Fitting an antibody to a charged helix and tail on a bacterial [Fe-S]-binding protein

A surface that mixes charged and oily side chains poses an awkward chemical problem. Covering the oily groups pays, but taking water away from the charges beside them is costly unless the binder supplies polar partners. Our target, a bacterial [Fe-S]-binding protein, presents this mixture along a helical stretch and the tail that follows it. The binder is an antibody Fv. All structures and outcomes here come from computation rather than measurement.

Target sequence: MKLTSKGRYAVMAMADLAKNNVKKPTNLTEISLRQGISIAYLEQLFLKLRKNNLVQSVRGPSGGYVLSKPPGDIKLLSIIRAVDEKIKTVKCRKESKKGCNGKSIKCITHNLWDDLETHINKFFEDNTLNDILFREARSNSEELKQ

Starting antibody: VH: QVQLQESGPGLVKPSETLSLTCTVSGGSISSSTYAWGWIRQPPGKGLEWIGSILATGATKYNPSLKSRVTISVDTSKNQFSLKMNSMTAADTAVYYCARGQAVKPKDPNKENTFALGYWGQGTLVTVSS VL: QSALTQPPSVSGAPGQRVAISCTGSSADVLGDFDVHWYQQLPRTAPKLLIYGNDRRLSGVPDRFSGSQSGTSASLVITGLQPEDEADYFCQSLESKKGYWVFGTGTKVTVL

Computed backbone of the complex, before any changes:
Amino acid sequence: MKLTSKGRYAVMAMADLAKNNVKKPTNLTEISLRQGISIAYLEQLFLKLRKNNLVQSVRGPSGGYVLSKPPGDIKLLSIIRAVDEKIKTVKCRKESKKGCNGKSIKCITHNLWDDLETHINKFFEDNTLNDILFREARSNSEELKQ
Amino acid sequence: QVQLQESGPGLVKPSETLSLTCTVSGGSISSSTYAWGWIRQPPGKGLEWIGSILATGATKYNPSLKSRVTISVDTSKNQFSLKMNSMTAADTAVYYCARGQAVKPKDPNKENTFALGYWGQGTLVTVSS
Amino acid sequence: QSALTQPPSVSGAPGQRVAISCTGSSADVLGDFDVHWYQQLPRTAPKLLIYGNDRRLSGVPDRFSGSQSGTSASLVITGLQPEDEADYFCQSLESKKGYWVFGTGTKVTVL
């Protein structure tokens, strides 16, 4: 199972915003250059992020976007859902047929996929933008000196 | 040399808010490679991490204290601060600020950690009527 | 209730060897993260002694050494000196969420 590029890029863009949005708004060109995401795609993502109150636009020559709440209050699951991505496992029919159709008879592996889906959603629910920022800060090591 | 210095009141009444500031000299808070922490030590007891902040303002808090703690940073003053609400006698402790620097493990299967190379001298905060 | 447990005290005569253990409370503690060690002399702030399990900070004598295996770490002092009498703390991360955790602390007494 894989996330779509929509969810992945939304999280990347939000993490970039959280890291670089210290003193001034961040414009989409800056995010595009740092993260390698096209400006057009970022515009589509940020429309949805703004509609879901995760970012706010700021007008003017020094304008761009800011986070609507502290990065510690922005769960990764909220970002993924804001761009219309749902994390779903495929419900399966019996082994001889494709897919699960939600009828009264569950396929032999139905509970396995429900458990996996629950686990993945909980992972994104339990992690915020702060978790990304602290992991990145730890990755930037240098030798300790007296 | 980097030096950290805590400042704030030494006495706080029960139910009131503690406010401490750590001033950093000989170095800059702006670096993306450091995490800045608050640690406390009740008299005769061990060390307890309160929370940490990055220059970006991103924070992490000890889950047992999270509901009462706010840490902030002012990079223009080269300071970071602690506020802790609803103080009780159990919060009487020496409060330290410290700088965490990322340490890369020799084992590639392990994750980086923060080691605390610089500490303030500590300030005793007593919670008493 | 720290995720890192240390003995409350150890002692030795000058010149002897003492060892301080630091044990994770579960399989997830110390398995993913290195350990750092701090010395705290009476009425002073802690000072970093060893980082990354076994790397001495500049100026720390070679009689201090560290190691880690599995969910346990150890600080060893050989050739114990009177000035080594202090409290010693291990420190690491409790989980991938990046919570800092200190060990319960060990008082070293020089007899």

Numbering runs sequentially along each chain rather than following an antibody scheme. Antibody residues are marked heavy-chain or light-chain, and the rest belong to the target. Each trial modifies the running best, initially the starting antibody.

Trial 1 combines heavy-chain A58→V and T59→N with light-chain G98→Y. The alanine rests against target L133, the threonine's backbone hydrogen-bonds to N130, and the glycine grazes R138. Together the changes greatly weaken predicted binding. No reliable model of the complex emerges, so crowding by the larger side chains is only a guess.

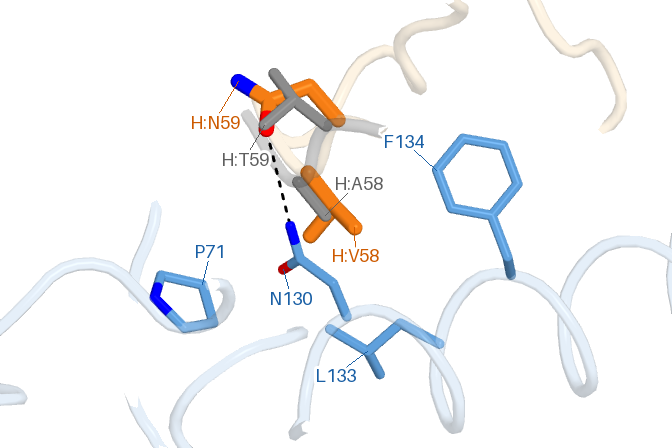
Heavy-chain A58→V and T59→N near target N130, L133 and F134, with old side chains in gray, new ones in orange and target residues in blue. Here and below, any dashes link polar atoms that lie close in one sampled model; a bond that most other predictions lack is treated as absent in the text.

Trial 2 makes heavy-chain S32→V, T33→S and L54→V, plus light-chain S58→D. In that order, the original residues brush target A137, touch N140, cover the hydrophobic patch of L133, F134 and A137, and meet Q146. The variant is predicted to be a badly compromised binder. Its placement is uncertain, though valine may be too short to cover the patch as leucine does.

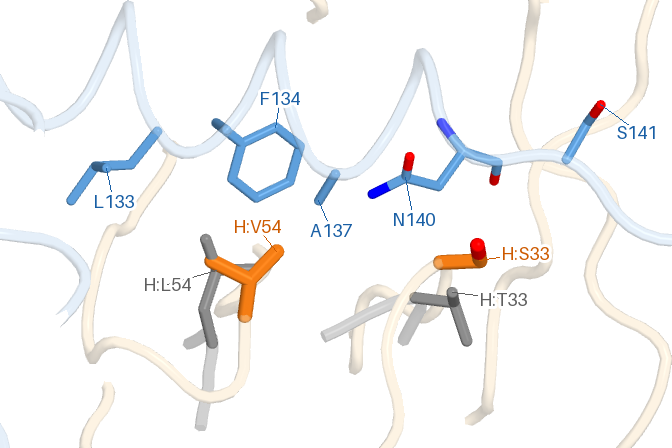
Heavy-chain L54→V and T33→S with target L133, F134, A137 and N140.

Trial 3 brings heavy-chain S32→D, A58→S and A102→D. The serine skims target A137, the first alanine touches L133, and the second lies against R138 and S141. If we introduce these changes, we see much looser predicted binding. There is no dependable structure to inspect, but burying polar groups where methyl groups sat could be costly, even beside an arginine.

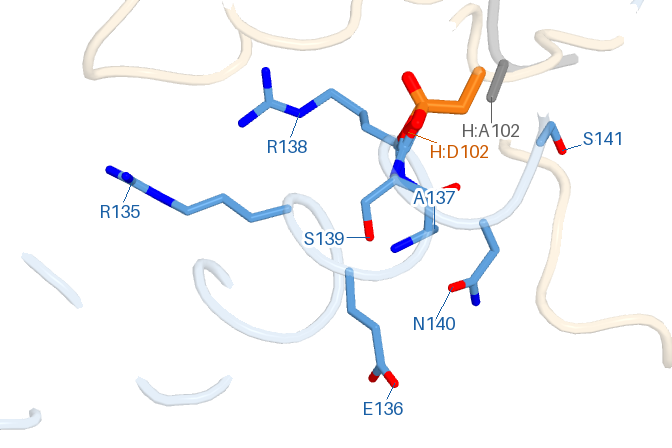
Heavy-chain A102→D beside the target stretch from R135 to S141.

Trial 4 tries heavy-chain T33→K and T113→S with light-chain D32→L. The first threonine, in CDR-H1, touches target N140, the second just reaches R138, and the aspartate has no lasting contact. Predicted affinity is much higher than for the running best, and all three changes carry forward.

The lysine keeps the N140 contact and forms a salt bridge with target E142. Elsewhere, heavy-chain A58 gains contact with N130 and light-chain F33 with R138, while heavy-chain E111 loses its salt bridge to R135. A long, positive side chain reaching the acidic tail is a plausible explanation, though its effect is not isolated.

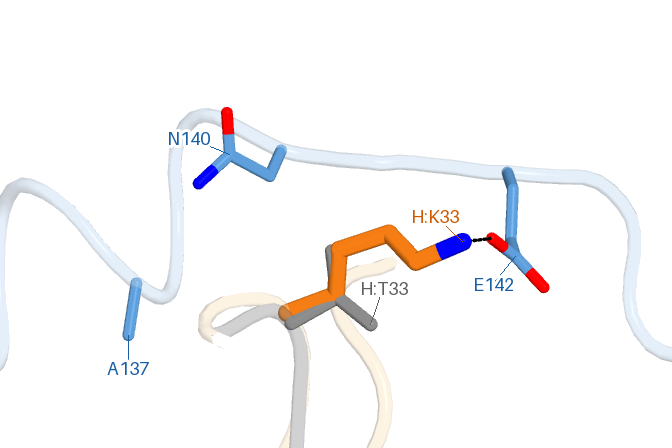
Heavy-chain T33→K with target A137, N140 and E142.

Trial 5 introduces heavy-chain I53→M, K104→I and F114→Y, plus light-chain F33→M. The isoleucine and lysine graze target F134 and S141, respectively. Both phenylalanines lie against R138, and the heavy-chain one also meets A137. With these changes, the antibody becomes a much weaker predicted binder. The tyrosine keeps R138 but loses A137, and the methionine scarcely reaches R138, suggesting a poorer fit around this part of the helix.

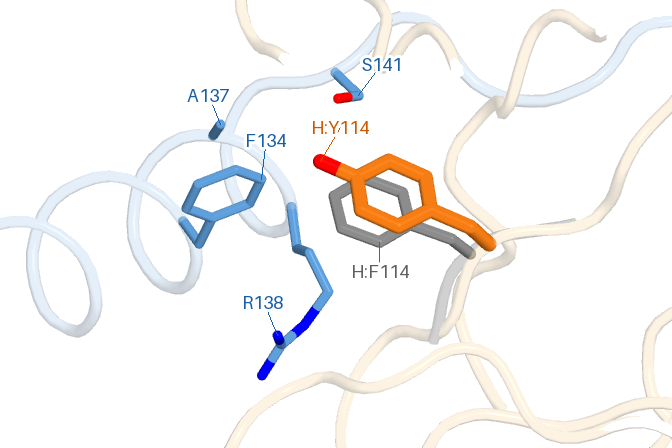
Heavy-chain F114→Y with target F134, A137, R138 and S141.

Trial 6 replaces the same rings beside target R138, through heavy-chain F114→D and light-chain F33→E, and adds heavy-chain L54→I on the hydrophobic patch. The computed binding verdict is strongly unfavorable. Isoleucine preserves the patch contacts, but neither acid pairs with R138, and heavy-chain E111 loses its own salt bridge there. Arginine has a flat face and a hydrocarbon stem, which rings seem to suit better than acids at these positions.

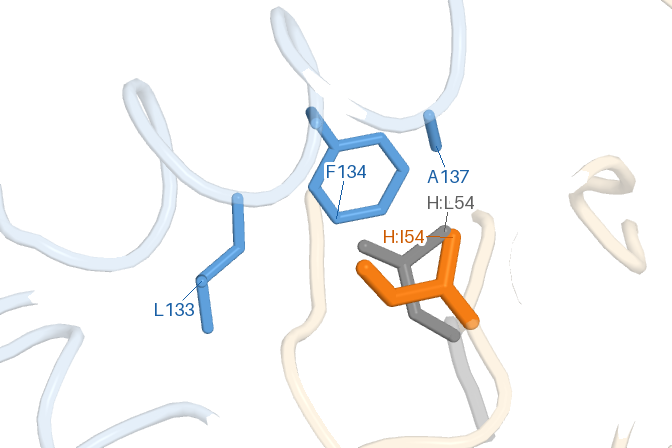
Heavy-chain L54→I with target L133, F134 and A137.

Trial 7 makes heavy-chain K60→A and S113→T with light-chain L57→P and G98→F. The lysine lies against target F134 and forms a salt bridge with D131, though it is also near the positive R138. The leucine touches Q146, while the serine and glycine skim R138. The set weakens predicted binding. Alanine retains only F134 and proline loses Q146. The new phenylalanine meets R135 and R138, apparently without making up for the losses.

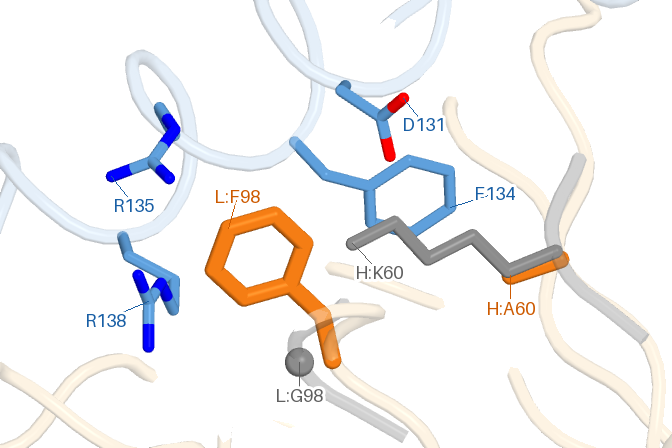
Heavy-chain K60→A and light-chain G98→F with target D131, F134, R135 and R138.

Trial 8 pairs heavy-chain Q101→K and F114→V with light-chain F33→W and L93→V. The glutamine hydrogen-bonds to the target backbone at E142 and E143 and touches L144, while the others surround R138. In the prediction, this variant is a severely compromised binder. Its binding geometry is unresolved, but it may disturb both the hold on the tail and the packing around the arginine.

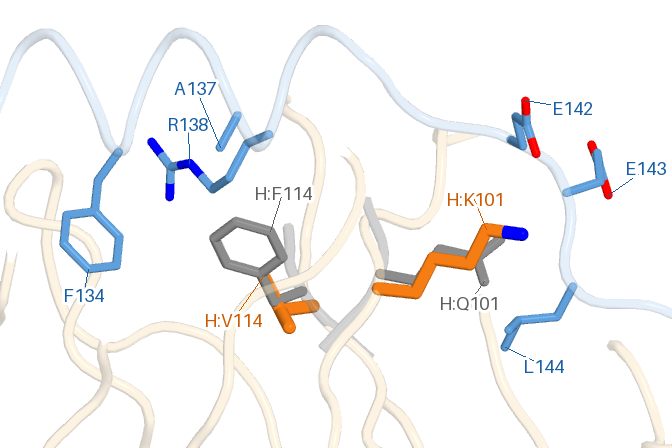
Heavy-chain Q101→K and F114→V with target A137, R138, E142, E143 and L144.

Trial 9 makes heavy-chain A35→W, Q101→K, V103→S and N112→L. The alanine brushes target F134, and the valine brushes S141 and L144. The glutamine holds the tail's backbone, and the asparagine hydrogen-bonds with R138. Introducing these gives far looser predicted binding. The new contacts cannot be assigned with confidence, but neither lysine nor leucine can copy an amide side chain's ability to both donate and accept hydrogen bonds.

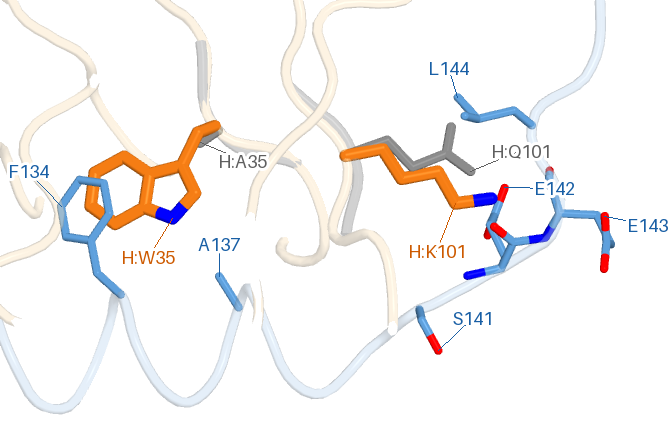
Heavy-chain Q101→K and A35→W, overlaid on the running best's pose, with target F134, E142, E143 and L144.

Trial 10 combines heavy-chain K60→A and S113→T with light-chain L30→I and L93→E. The lysine engages target D131 and F134, and the serine grazes R138. The first leucine has no stable contact, while the second rests on R138. Predicted affinity is lower than for the running best. The new glutamate forms a salt bridge with R138, but heavy-chain E111 loses its own, so one pairing may simply replace another. The alanine also lets go of D131, and heavy-chain Y34 loses a hydrogen bond to E142.

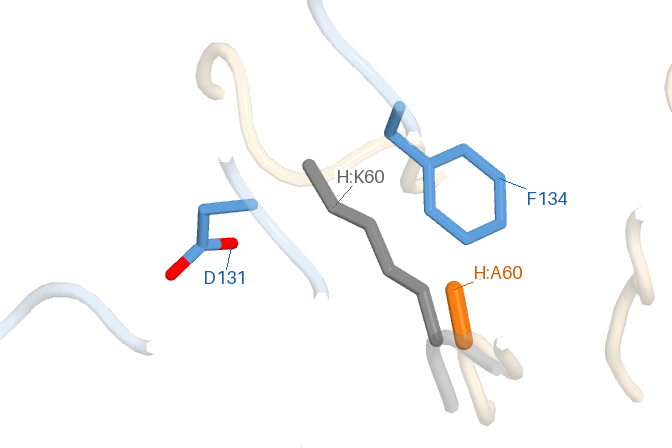
Heavy-chain K60→A with target D131 and F134.

Trial 11 tries heavy-chain A58→V with light-chain F33→I and K96→T. The alanine touches target N130 and L133, the phenylalanine flanks R138, and the lysine just reaches R135. Once these are in, the modelled antibody becomes a much weaker binder. Valine adds contact with F134, yet heavy-chain L54 loses L133 and heavy-chain T56 loses K19, as if the extra bulk shifts CDR-H2. The isoleucine also fails to hold R138, so either change could be responsible.

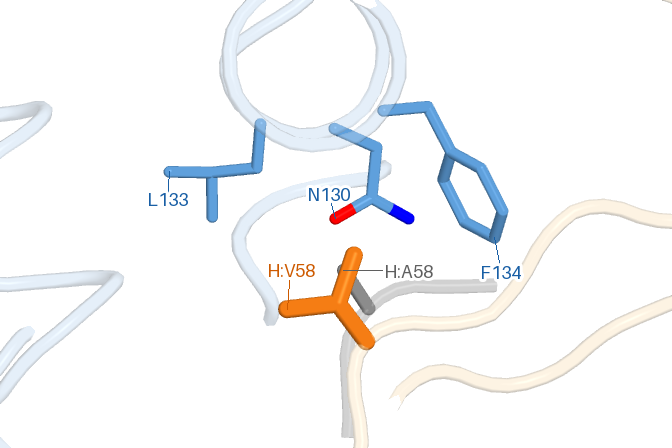
Heavy-chain A58→V with target N130, L133 and F134.

Trial 12 introduces heavy-chain A115→V and G117→A with light-chain V35→A and L57→P. The original alanine skims target L144 and the leucine touches Q146, while the other two make no persistent contact. The predicted binding verdict is favorable, and all four changes join the running best.

The new residues touch the target lightly at most. Heavy-chain A102 gains a backbone-to-backbone hydrogen bond with E142, while heavy-chain Q101 loses packing against E142 and light-chain L93 against R138. CDR-H3 may settle differently, but the contacts do not clearly explain the gain.

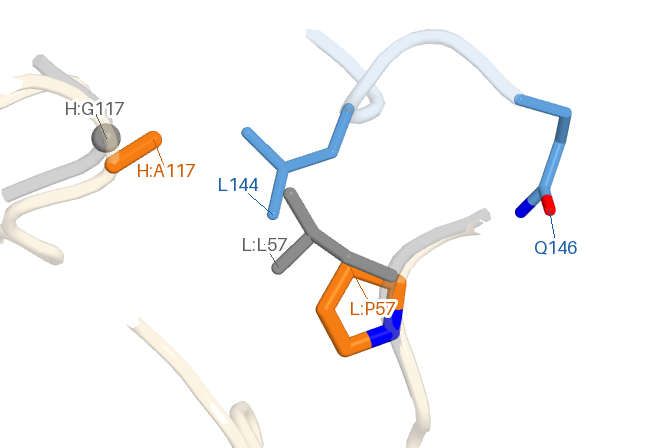
Light-chain L57→P and heavy-chain G117→A with target L144 and Q146.

Trial 13 makes heavy-chain K60→L with light-chain V29→I and W100→L. Only the lysine consistently touches the target, at D131 and F134. The changes leave predicted binding about the same and are not kept. Leucine at heavy-chain 60 retains F134 without the salt bridge, and light-chain Y51 gains a hydrogen bond to E143. That bridge therefore looks dispensable, at least when other contacts can compensate.

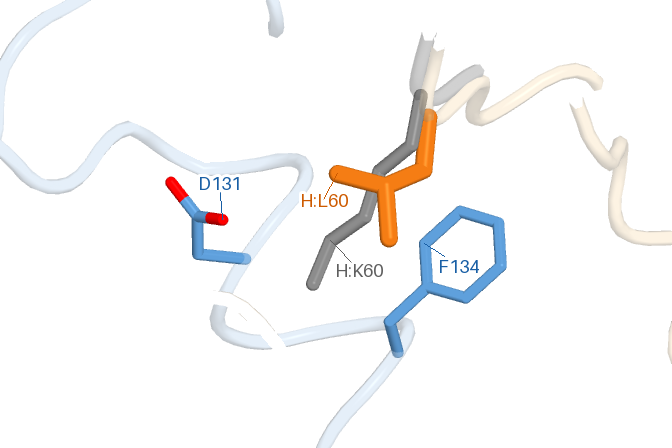
Heavy-chain K60→L with target D131 and F134.

Trial 14 combines heavy-chain T56→S with light-chain R55→L, R56→H and G98→K. The threonine touches target K19, the first arginine forms a salt bridge with E143, the second has no regular partner, and the glycine grazes R138. The variant is computed to be a far poorer binder. Serine only brushes K19, leucine gives up the bridge, and the new lysine sits near the positive R135. Lost packing and charge repulsion may both contribute, even though E143 finds new heavy-chain partners.

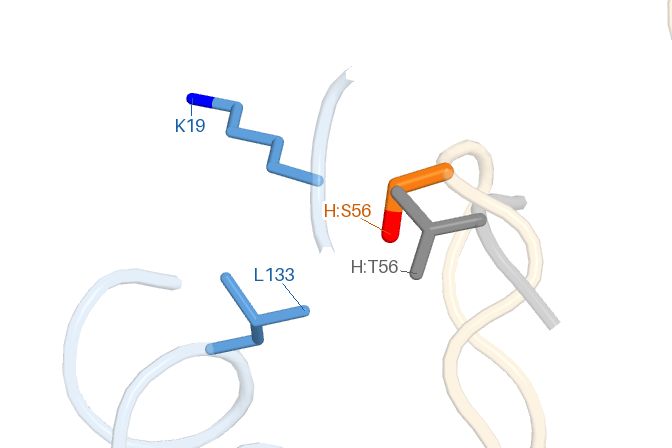
Heavy-chain T56→S with target K19 and L133.

Trial 15 makes heavy-chain A35→F, K104→R and F114→W. The alanine and lysine lightly touch target F134 and S141, respectively, and the phenylalanine lies against A137 and R138. With these changes we see roughly steady predicted binding, so the running best stays. Tryptophan preserves both A137 and R138, suggesting that a larger ring can do the same job.

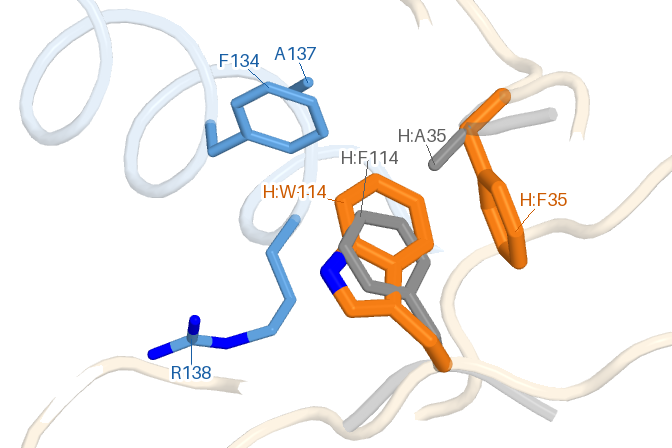
Heavy-chain F114→W and A35→F with target F134, A137 and R138.

The overall best is the design from trial 12, with a confidently modelled interface and far better predicted binding than the start. It carries heavy-chain T33→K, T113→S, A115→V and G117→A, and light-chain D32→L, V35→A and L57→P.

Final antibody: VH: QVQLQESGPGLVKPSETLSLTCTVSGGSISSSKYAWGWIRQPPGKGLEWIGSILATGATKYNPSLKSRVTISVDTSKNQFSLKMNSMTAADTAVYYCARGQAVKPKDPNKENSFVLAYWGQGTLVTVSS VL: QSALTQPPSVSGAPGQRVAISCTGSSADVLGLFDAHWYQQLPRTAPKLLIYGNDRRPSGVPDRFSGSQSGTSASLVITGLQPEDEADYFCQSLESKKGYWVFGTGTKVTVL

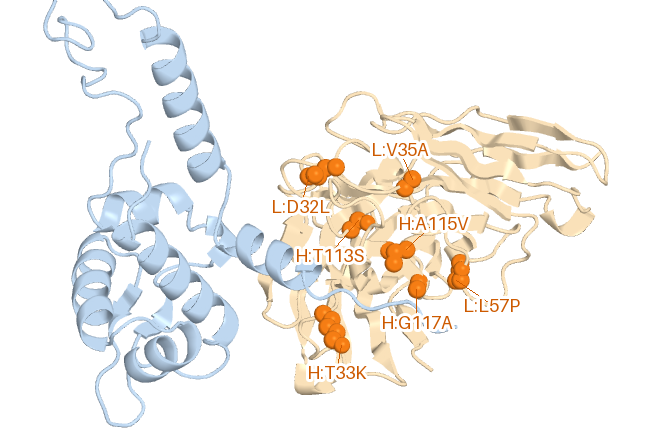
The whole final complex, with the target in pale blue, the antibody in pale orange and side chains that differ from the start as orange spheres.

What does this target want? Every trial bundles several changes, so preferences at single positions remain inferences. On the helix, the predictions favor leucine at heavy-chain 54 over target L133, F134 and A137, supported by threonine at heavy-chain 56 and a small alanine at heavy-chain 58. Heavy-chain 60 appears to accept lysine or leucine against F134. Around target R138, they favor phenylalanine or tryptophan at heavy-chain 114 and phenylalanine at light-chain 33, with heavy-chain E111 and N112 as polar partners.

Toward the tail, the predictions favor lysine at heavy-chain 33 beside target N140, although its salt bridge to E142 is absent from the final model. There, heavy-chain Y34, Q101 and A102 hydrogen-bond with E142, and light-chain R55 pairs with E143. The predictions argue against shrinking the rings around R138 or swapping them for acids, replacing the amides at heavy-chain 101 and 112, and adding bulk at heavy-chain 58 or light-chain 98.